Nanobody edits against an MqsR family toxin

The site on this target, a type II toxin-antitoxin system MqsR family toxin from Lactobacillaceae, posed a problem of mixed chemistry. Exposed isoleucine and methionine side chains lay along a helix beside a glutamate, with lysines nearby. A binder had to cover the greasy surface without stranding those charges away from water or a polar partner. All structures and binding effects described here were computed, and none was measured.

The target sequence, which may be one domain of the protein: MSCASQSTIKRFLIDFKKSLANGNWEIVQRREEYARLSMTPSAAKIILMELTPDDYVSGPENDRDRVGEFLWKFHKDGVLENDLYIKLKLIEDHAKVISFHETIYD

The starting binder, a 113-residue nanobody (VHH): DVQLQASGGGSVQAGGSLRLSCVASQNISLNWVLGWYRQVPGSQRERVALIYEYDPLYAGSVEGRFTISRDNAKNSIYLQMNNLKPEDSAVYYCRAAKDSAYWGQGTQVTVSS

This is the structural model for those sequences.
Amino acid sequence: MSCASQSTIKRFLIDFKKSLANGNWEIVQRREEYARLSMTPSAAKIILMELTPDDYVSGPENDRDRVGEFLWKFHKDGVLENDLYIKLKLIEDHAKVISFHETIYD
Amino acid sequence: DVQLQASGGGSVQAGGSLRLSCVASQNISLNWVLGWYRQVPGSQRERVALIYEYDPLYAGSVEGRFTISRDNAKNSIYLQMNNLKPEDSAVYYCRAAKDSAYWGQGTQVTVSS
């Protein structure tokens, strides 16, 4: 259900990264989690470009607040001394970063 | 399958410099994220520096002292390490990532007081 095959995860990342590289992306500004890491958008882009299927947690999962949109979740260890929780959407060719903040282990 | 060969490690006194090199077996285009990590025995591997296209990202502990660069014609990435400190002693690994991640074999850096 929320566990995609490795080939499906790779396809998502290829498409997401293409939008990221083309500048067709945004960080959701209504959430302040990104700012708490003191990370510039340029730095965030580099970390996102480094994602591989080994970082995958779950998805696609339905976004209950946005019918027809799907959430993809990733985790990265030791990013600038923080473990990161990352939640992404890809809507056609527009990449959105929904969550990009320190992983909370409780 | 990308193979990475790291080199340039060695022993140096504190305050000294070293330049690490990493050569890839295949073309590494600008859309790969290239980087250097380091590991001290008993600790997790730590991200030191990344580069995507020509934009670098550094760990705070090395910013201003280390410079990552790439030479696309030679399929190579470099880490210039200046003003080295004993706490920089580690095995340094290069990494190249696109749809999968590939690691070099590591090169030992030892900085003595």

Residues are numbered sequentially along each chain, without an antibody numbering scheme. In the starting model, the binder's V33 in CDR1 and its L50, Y52 and L57 in CDR2 together covered target A43, I46, I47, M49 and E50. Target E50 also took a hydrogen bond from the binder's framework Y37, and salt bridges from framework R47 and from R95 in CDR3. Both arginines lay near the like charge of target K76. The backbone of binder K98 hydrogen-bonded to target K17. Each mutant was made from the running best, initially this design, and compared with it. Edits always refer to the binder.

1. With L57I in place, the binder was predicted to underperform the running best. The CDR2 leucine had rested on target A43, I46 and I47, and isoleucine kept those contacts while also reaching target L80. The contacts therefore did not explain the loss. Isoleucine branches closer to the backbone, which may have suited this spot less well. Leucine stayed.

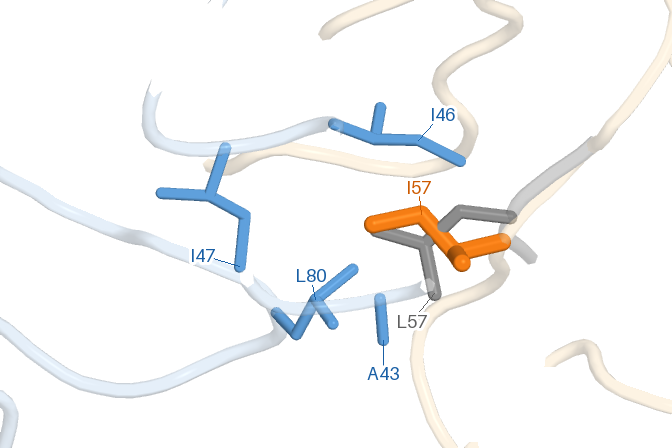
L57I beside target A43, I46, I47 and L80, with the old side chain in gray, the new one in orange and target residues in blue. The close-ups each come from a single predicted structure, whose polar contacts are dashed; the text follows the consensus of the predictions, so the two can differ.

2. The A101G mutant's engagement with the target was predicted to intensify. This CDR3 position only grazed target T52, before and after, so no new contact accounted for the gain. Glycine permits backbone angles that alanine disfavors and may have let the loop settle more comfortably. A101G was carried forward.

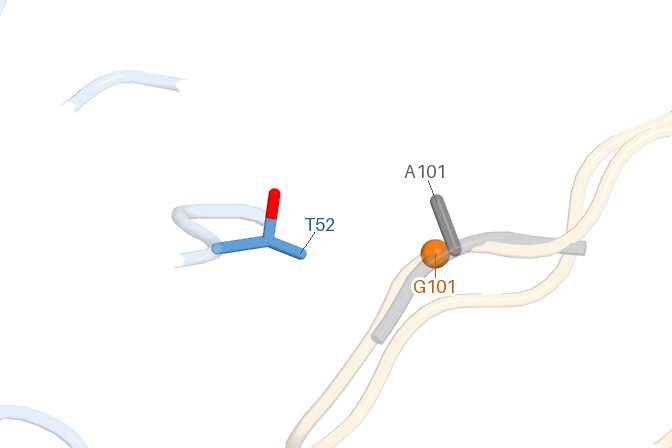
A101G and target T52.

3. Applied to this binder, V33N+Y52V+R95K+K98I was predicted to be highly detrimental to binding, and the mutant could not be placed on the target with confidence. Binder V33 had lain against target M49 and E50, and binder Y52 against target I46 and M49. The edits made the first polar and the second much smaller, plausibly uncovering the methionine. They also altered the CDR3 residues that had bonded to target E50 and K17. No single edit could be blamed, and none was kept.

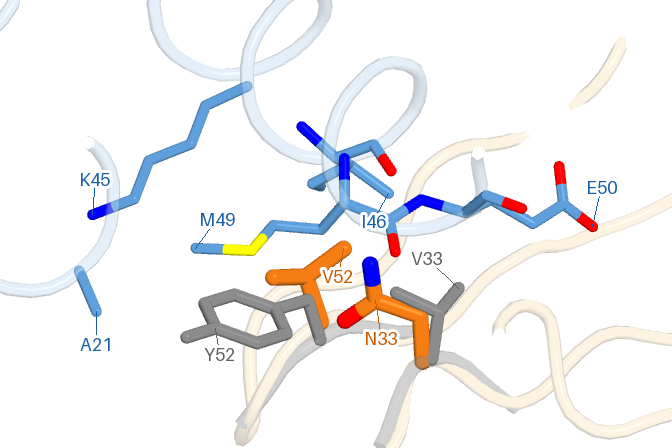
V33N and Y52V, overlaid on the earlier design's pose, with target A21, K45, I46, M49 and E50.

4. E53Q gave a binder predicted to hold the target about as tightly as the running best. Neither the glutamate nor the glutamine at this CDR2 position made a lasting contact with the target, which fitted the indifference to losing the charge. The edit was not adopted.

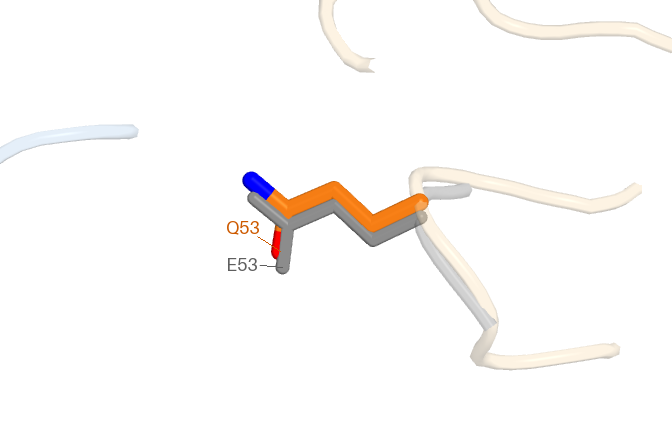
E53Q, with no target residue close enough to be drawn.

5. Following Y52R, the modelled complex was far less stable, and no reliable binding pose emerged. The tyrosine had offered a broad, flat ring to target I46 and M49. Arginine replaced it with a flexible, positively charged side chain, probably a poor partner for those nonpolar residues, especially with target K45 close by. Tyrosine was retained.

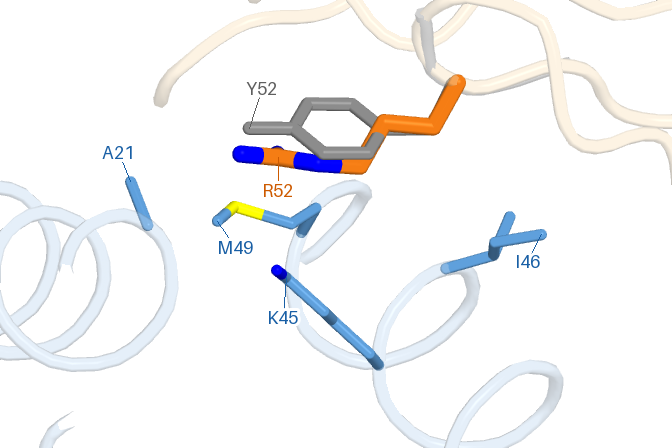
Y52R, overlaid on the earlier design's pose, with target A21, K45, I46 and M49.

6. With L50F+D55E+L57F+G101L in place, the binder fell far behind the running best in predicted binding, and its position on the target became uncertain. Both CDR2 leucines had touched target I46, with L50 also meeting target E50 and L57 meeting target I47. Phenylalanines preserved the nonpolar character but may have been too bulky there. The other edits enlarged residues that had only skimmed target I46 and T52, so the cause could not be isolated. The set was dropped.

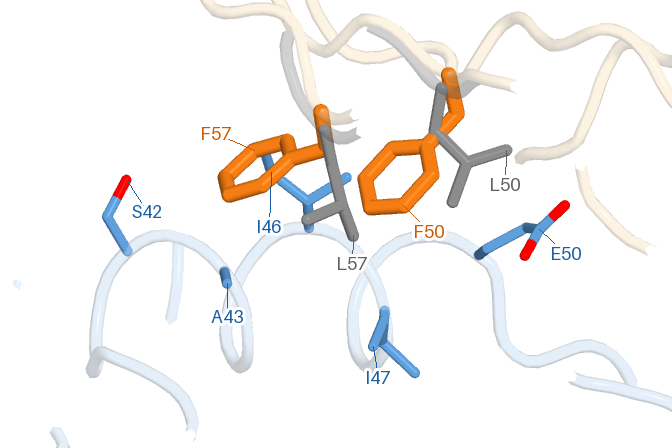
L57F and L50F, overlaid on the earlier design's pose, with target S42, A43, I46, I47 and E50.

7. The K98R mutant's engagement with the target was expected to remain roughly steady. This CDR3 residue bonded to target K17 through its backbone, and arginine did the same. A main-chain bond can easily survive an exchange of similar side chains, which probably explained the result. Lysine stayed.

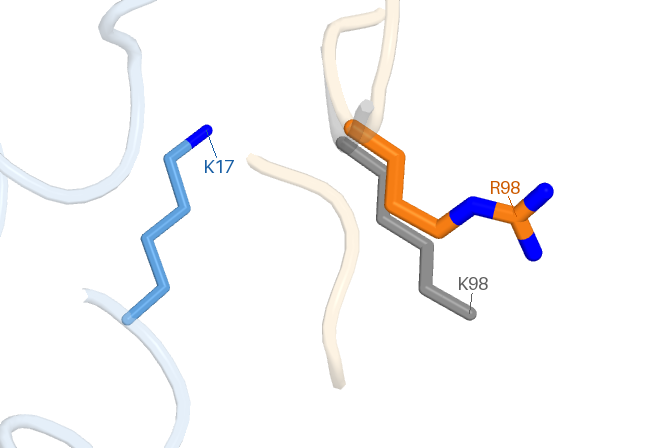
K98R and target K17.

8. Applied to the running best, D99G was predicted to be very harmful to binding. The CDR3 aspartate had packed against target K10 and I14, whereas glycine made only glancing contact with target K17, L51, T52 and P53. The backbone hydrogen bond from binder K98 to target K17 also disappeared. Removing the side chain seemed to have cost both its own packing and the positioning of the loop. The edit was discarded.

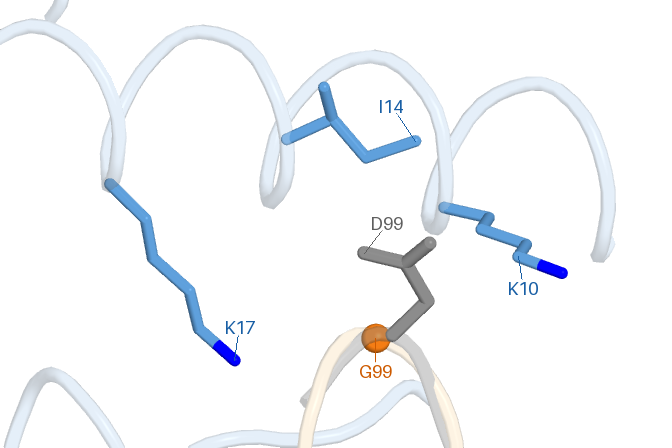
D99G with target K10, I14 and K17.

9. S100D+G101A yielded a binder predicted to be looser than the running best. In CDR3, S100 had brushed target K10 and T52, and the aspartate formed a salt bridge with that lysine. The alanine, like the glycine, hardly met target T52. G101A undid the favorable edit of mutant 2 and may have accounted for the loss. The salt bridge evidently did not compensate, perhaps because exposed charges give up good contacts with water in order to pair. Neither edit was kept.

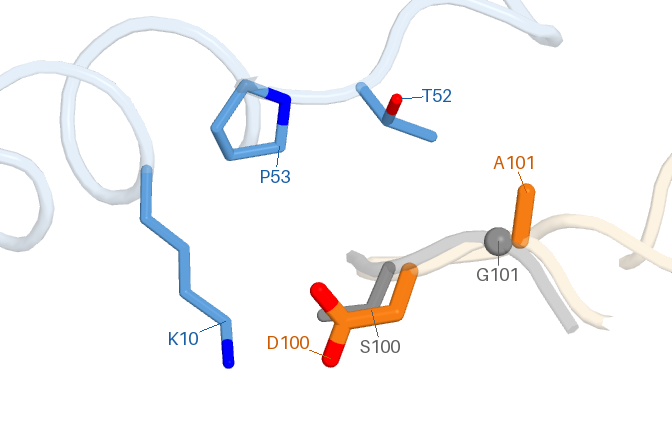
S100D and G101A with target K10, T52 and P53.

10. Following L50V+L57E+R95G+G101F, the complex was computed to be much less stable, with no dependable pose. Valine shortened a side chain that had covered target I46 and E50, and glutamate brought a charge to the spot facing target I46 and I47. R95G removed a salt bridge partner of target E50, while G101F added bulk near target T52. Any of these could have contributed, and all were set aside.

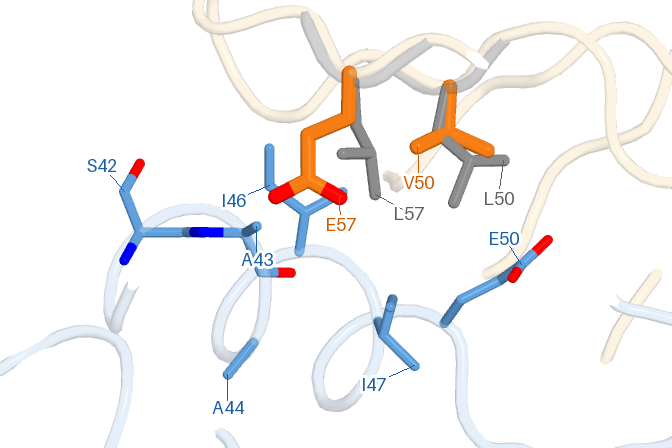
L57E and L50V, overlaid on the earlier design's pose, with target S42, A43, A44, I46, I47 and E50.

11. With V33Y+G101Q in place, the binder was predicted to trail the running best by a wide margin, and its docking was unresolved. The CDR1 valine had fitted against target M49 and E50, where a tyrosine ring may have lacked room. Glutamine also displaced the glycine near target T52, at a position where even alanine had been less favorable. The two effects could not be separated, and the running best stood.

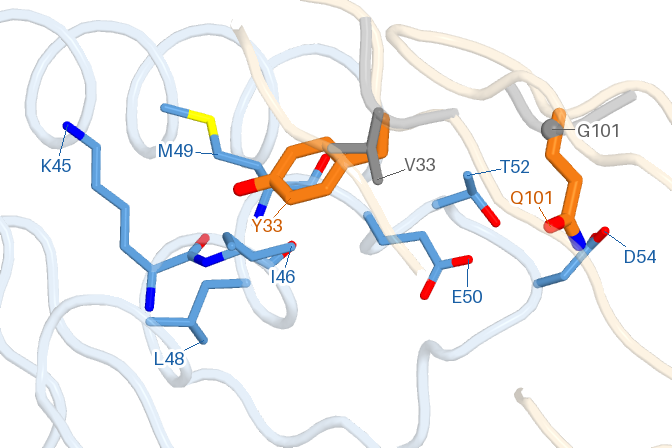
V33Y and G101Q, overlaid on the earlier design's pose, with target K45, I46, M49, E50 and T52.

12. The Y52K mutant's predicted engagement with the target faded sharply, leaving no trustworthy pose. Like arginine in mutant 5, lysine traded the ring on target I46 and M49 for a positive charge near target K45. These single edits together suggested that the position needed a ring, an uncharged side chain, or both. Tyrosine again stayed.

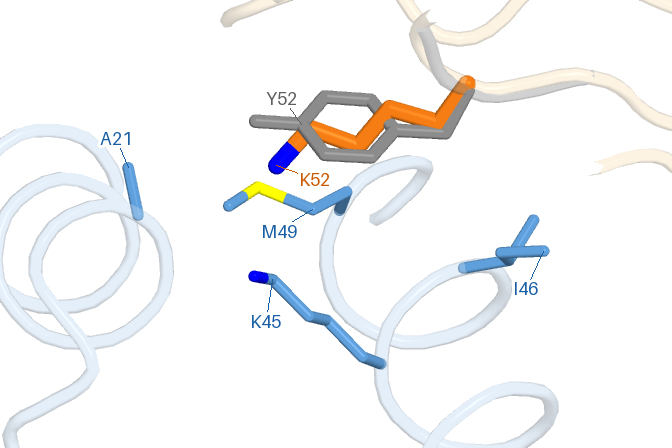
Y52K, overlaid on the earlier design's pose, with target A21, K45, I46 and M49.

13. Applied together, I28L+V33L+Y52F+E53Q were predicted to benefit binding. In CDR1, position 28 remained clear of the target, and L33 covered target M49 and E50 as valine had. In CDR2, the ring at 52 lost its hydroxyl and shifted from target I46 and M49 to target A21, K45 and M49. Binder Q53 now hydrogen-bonded to the backbone of target A21. Since E53Q alone had made no such bond, its new role probably depended on the accompanying edits, although none could be credited individually. The gain came despite losing the salt bridge between binder R95 and target E50 and the bond between binder K98 and target K17. Binder R95 also no longer sat near target K76, which may have eased some repulsion. All four edits were carried forward.

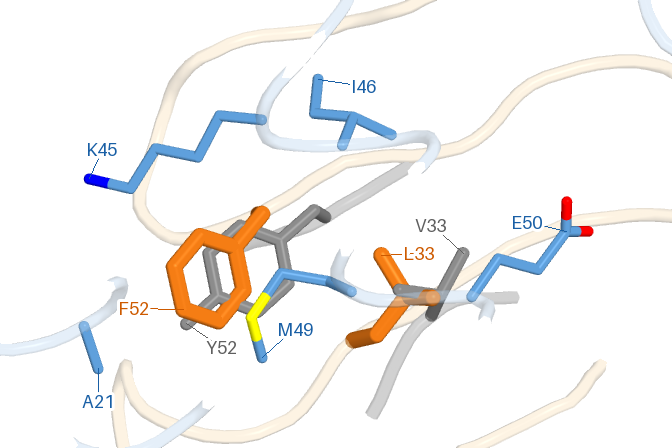
Y52F and V33L with target A21, K45, I46, M49 and E50.

14. L50S+F52M produced a binder predicted to be far looser than the running best, and the modelling settled on no convincing pose. Binder L50 had covered target I46 and E50, and serine was both smaller and polar. Methionine stayed nonpolar but lacked the rigid face that binder F52 had presented to target A21, K45 and M49. Thinner cover over the helix was a likely cause, though the share of each edit was unknown. Both were rejected.

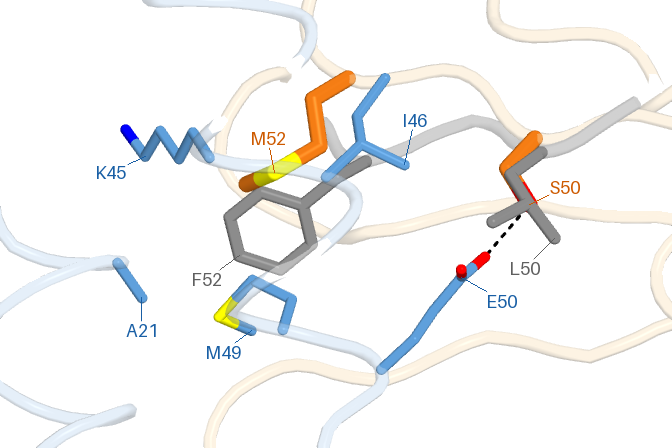
F52M and L50S with target A21, K45, I46, M49 and E50.

15. Following P56S+S100N, the complex was predicted to be more stable. In CDR3, asparagine formed a hydrogen bond with target K10, which serine had only grazed. Position 56 in CDR2 stayed at the fringe of target I46, but nearby binder Q53 gained a hydrogen bond to target K45, and binder D55 came to rest on target S42. Removing proline's backbone constraint may have let CDR2 adjust, although the edits were not tested separately. Both were carried forward.

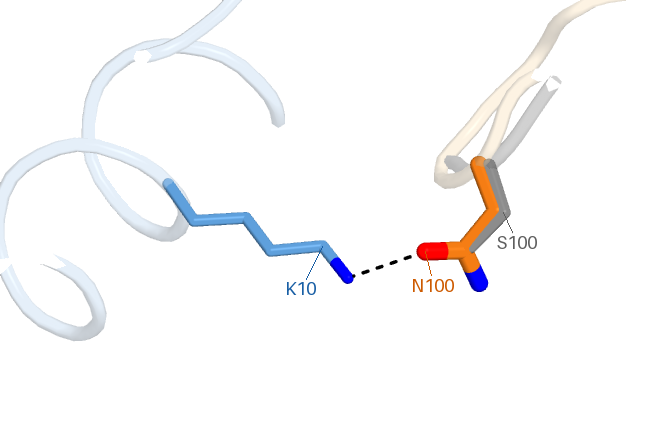
S100N and target K10.

16. With L33Q+F52L+Q53Y+S56G in place, the binder was expected to perform far below the running best and could not be reliably positioned. Glutamine put a polar group where leucine had met target M49 and E50, and F52L removed the ring from target A21, K45 and M49. Q53Y took away the amide that had bonded to target A21 and K45, while S56G may have loosened CDR2 beside target I46. The damage could not be assigned among them, and none was kept.

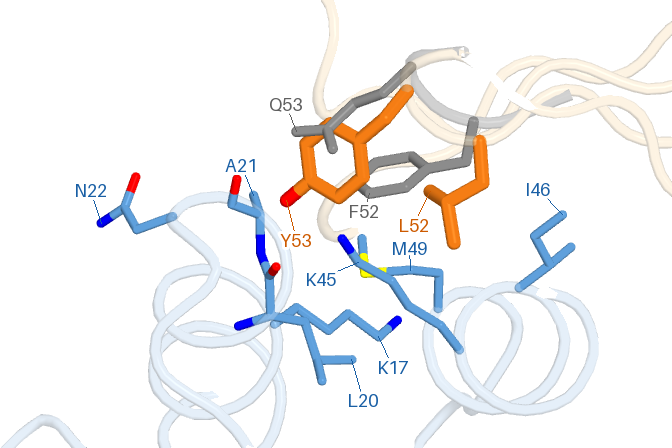
Q53Y and F52L, overlaid on the earlier design's pose, with target A21, N22, K45, I46 and M49.

17. The L33V+S56T+N100S+G101A mutant's engagement with the target was predicted to weaken greatly. Valine still touched target M49 and E50, threonine remained marginal to target I46, and alanine just reached target T52. Serine lost the hydrogen bond to target K10. Elsewhere, binder F52 left target A21, and binder Q53 lost its bonds to target A21 and K45. The earlier links from binder R95 to target E50 and from binder K98 to target K17 returned without rescuing the design, suggesting that they were worth less than the arrangement they replaced. The edits were dropped.

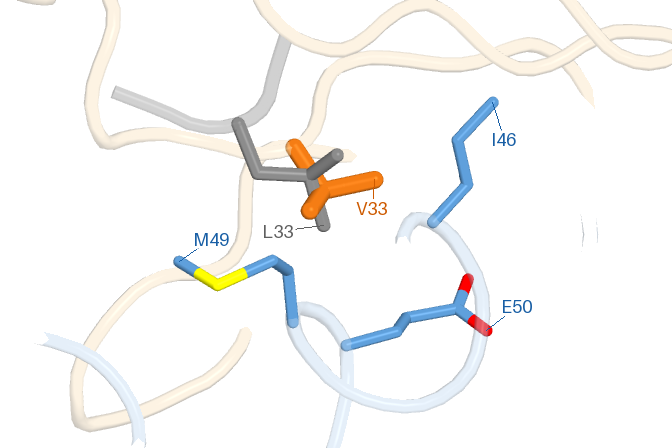
L33V with target I46, M49 and E50.

18. Applied to the running best, N31G+F52Y+S56T+D99L was predicted to impair binding severely. Glycine gave up the light contact of CDR1's N31 with target A21 and M49. Tyrosine kept target K45 and M49 but not A21, threonine still skimmed target I46, and leucine packed on target I14 as aspartate had. Binder L57 gained target L80, but the hydrogen bonds of binder Q53 and N100 were lost. The restored hydroxyl may have shifted CDR2 away from target A21, though mutant 17 had lost the same contacts with phenylalanine present, and both mutants carried S56T. None of these edits was adopted.

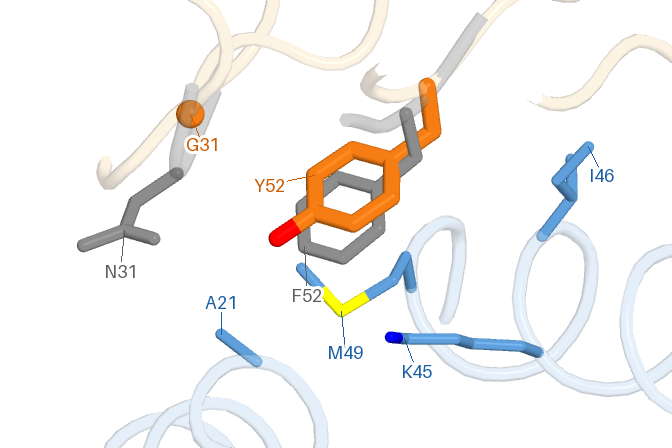
F52Y and N31G with target A21, K45, I46 and M49.

The best design overall was mutant 15, which differed from the start by I28L+V33L+Y52F+E53Q+P56S+S100N+A101G. It was predicted to bind far better than the starting nanobody, and its interface was modelled with confidence.

Its sequence: DVQLQASGGGSVQAGGSLRLSCVASQNLSLNWLLGWYRQVPGSQRERVALIFQYDSLYAGSVEGRFTISRDNAKNSIYLQMNNLKPEDSAVYYCRAAKDNGYWGQGTQVTVSS

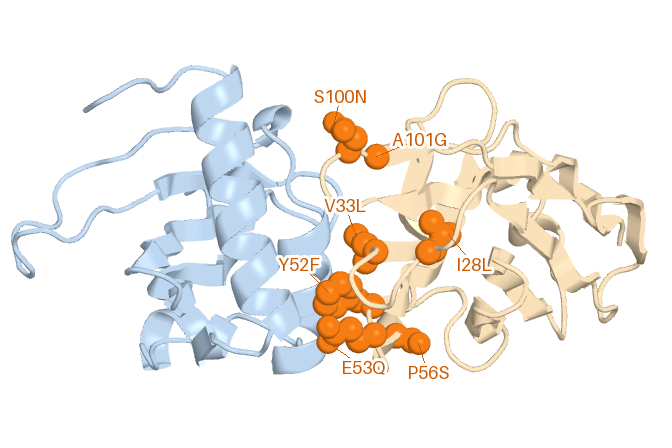
The whole final complex, with the target in pale blue, the binder in pale orange and side chains that differ from the start as orange spheres.

The predictions favored a binder that covered the target's A43, I46, I47 and M49 with well-fitted nonpolar side chains: leucines at binder positions 33, 50 and 57, and an aromatic ring at 52, phenylalanine in the best design. Target E50 was met by binder Y37 and R47, which were never varied, while the salt bridge from binder R95 appeared dispensable. Around this core, the favored design used neutral amides, with binder Q53 bonding to target A21 and K45 and binder N100 to target K10. It also kept binder D99 against target I14, serine at binder position 56 and glycine at 101.

The clearest things to avoid, each shown by a single edit, were a positive charge at binder position 52, glycine at 99 and, less severely, isoleucine at 57 or alanine at 101. Smaller, polar or aromatic replacements for the three leucines also fared badly in the predictions, though only in combination with other edits. An added salt bridge or extra nonpolar contact did not by itself signal better predicted binding.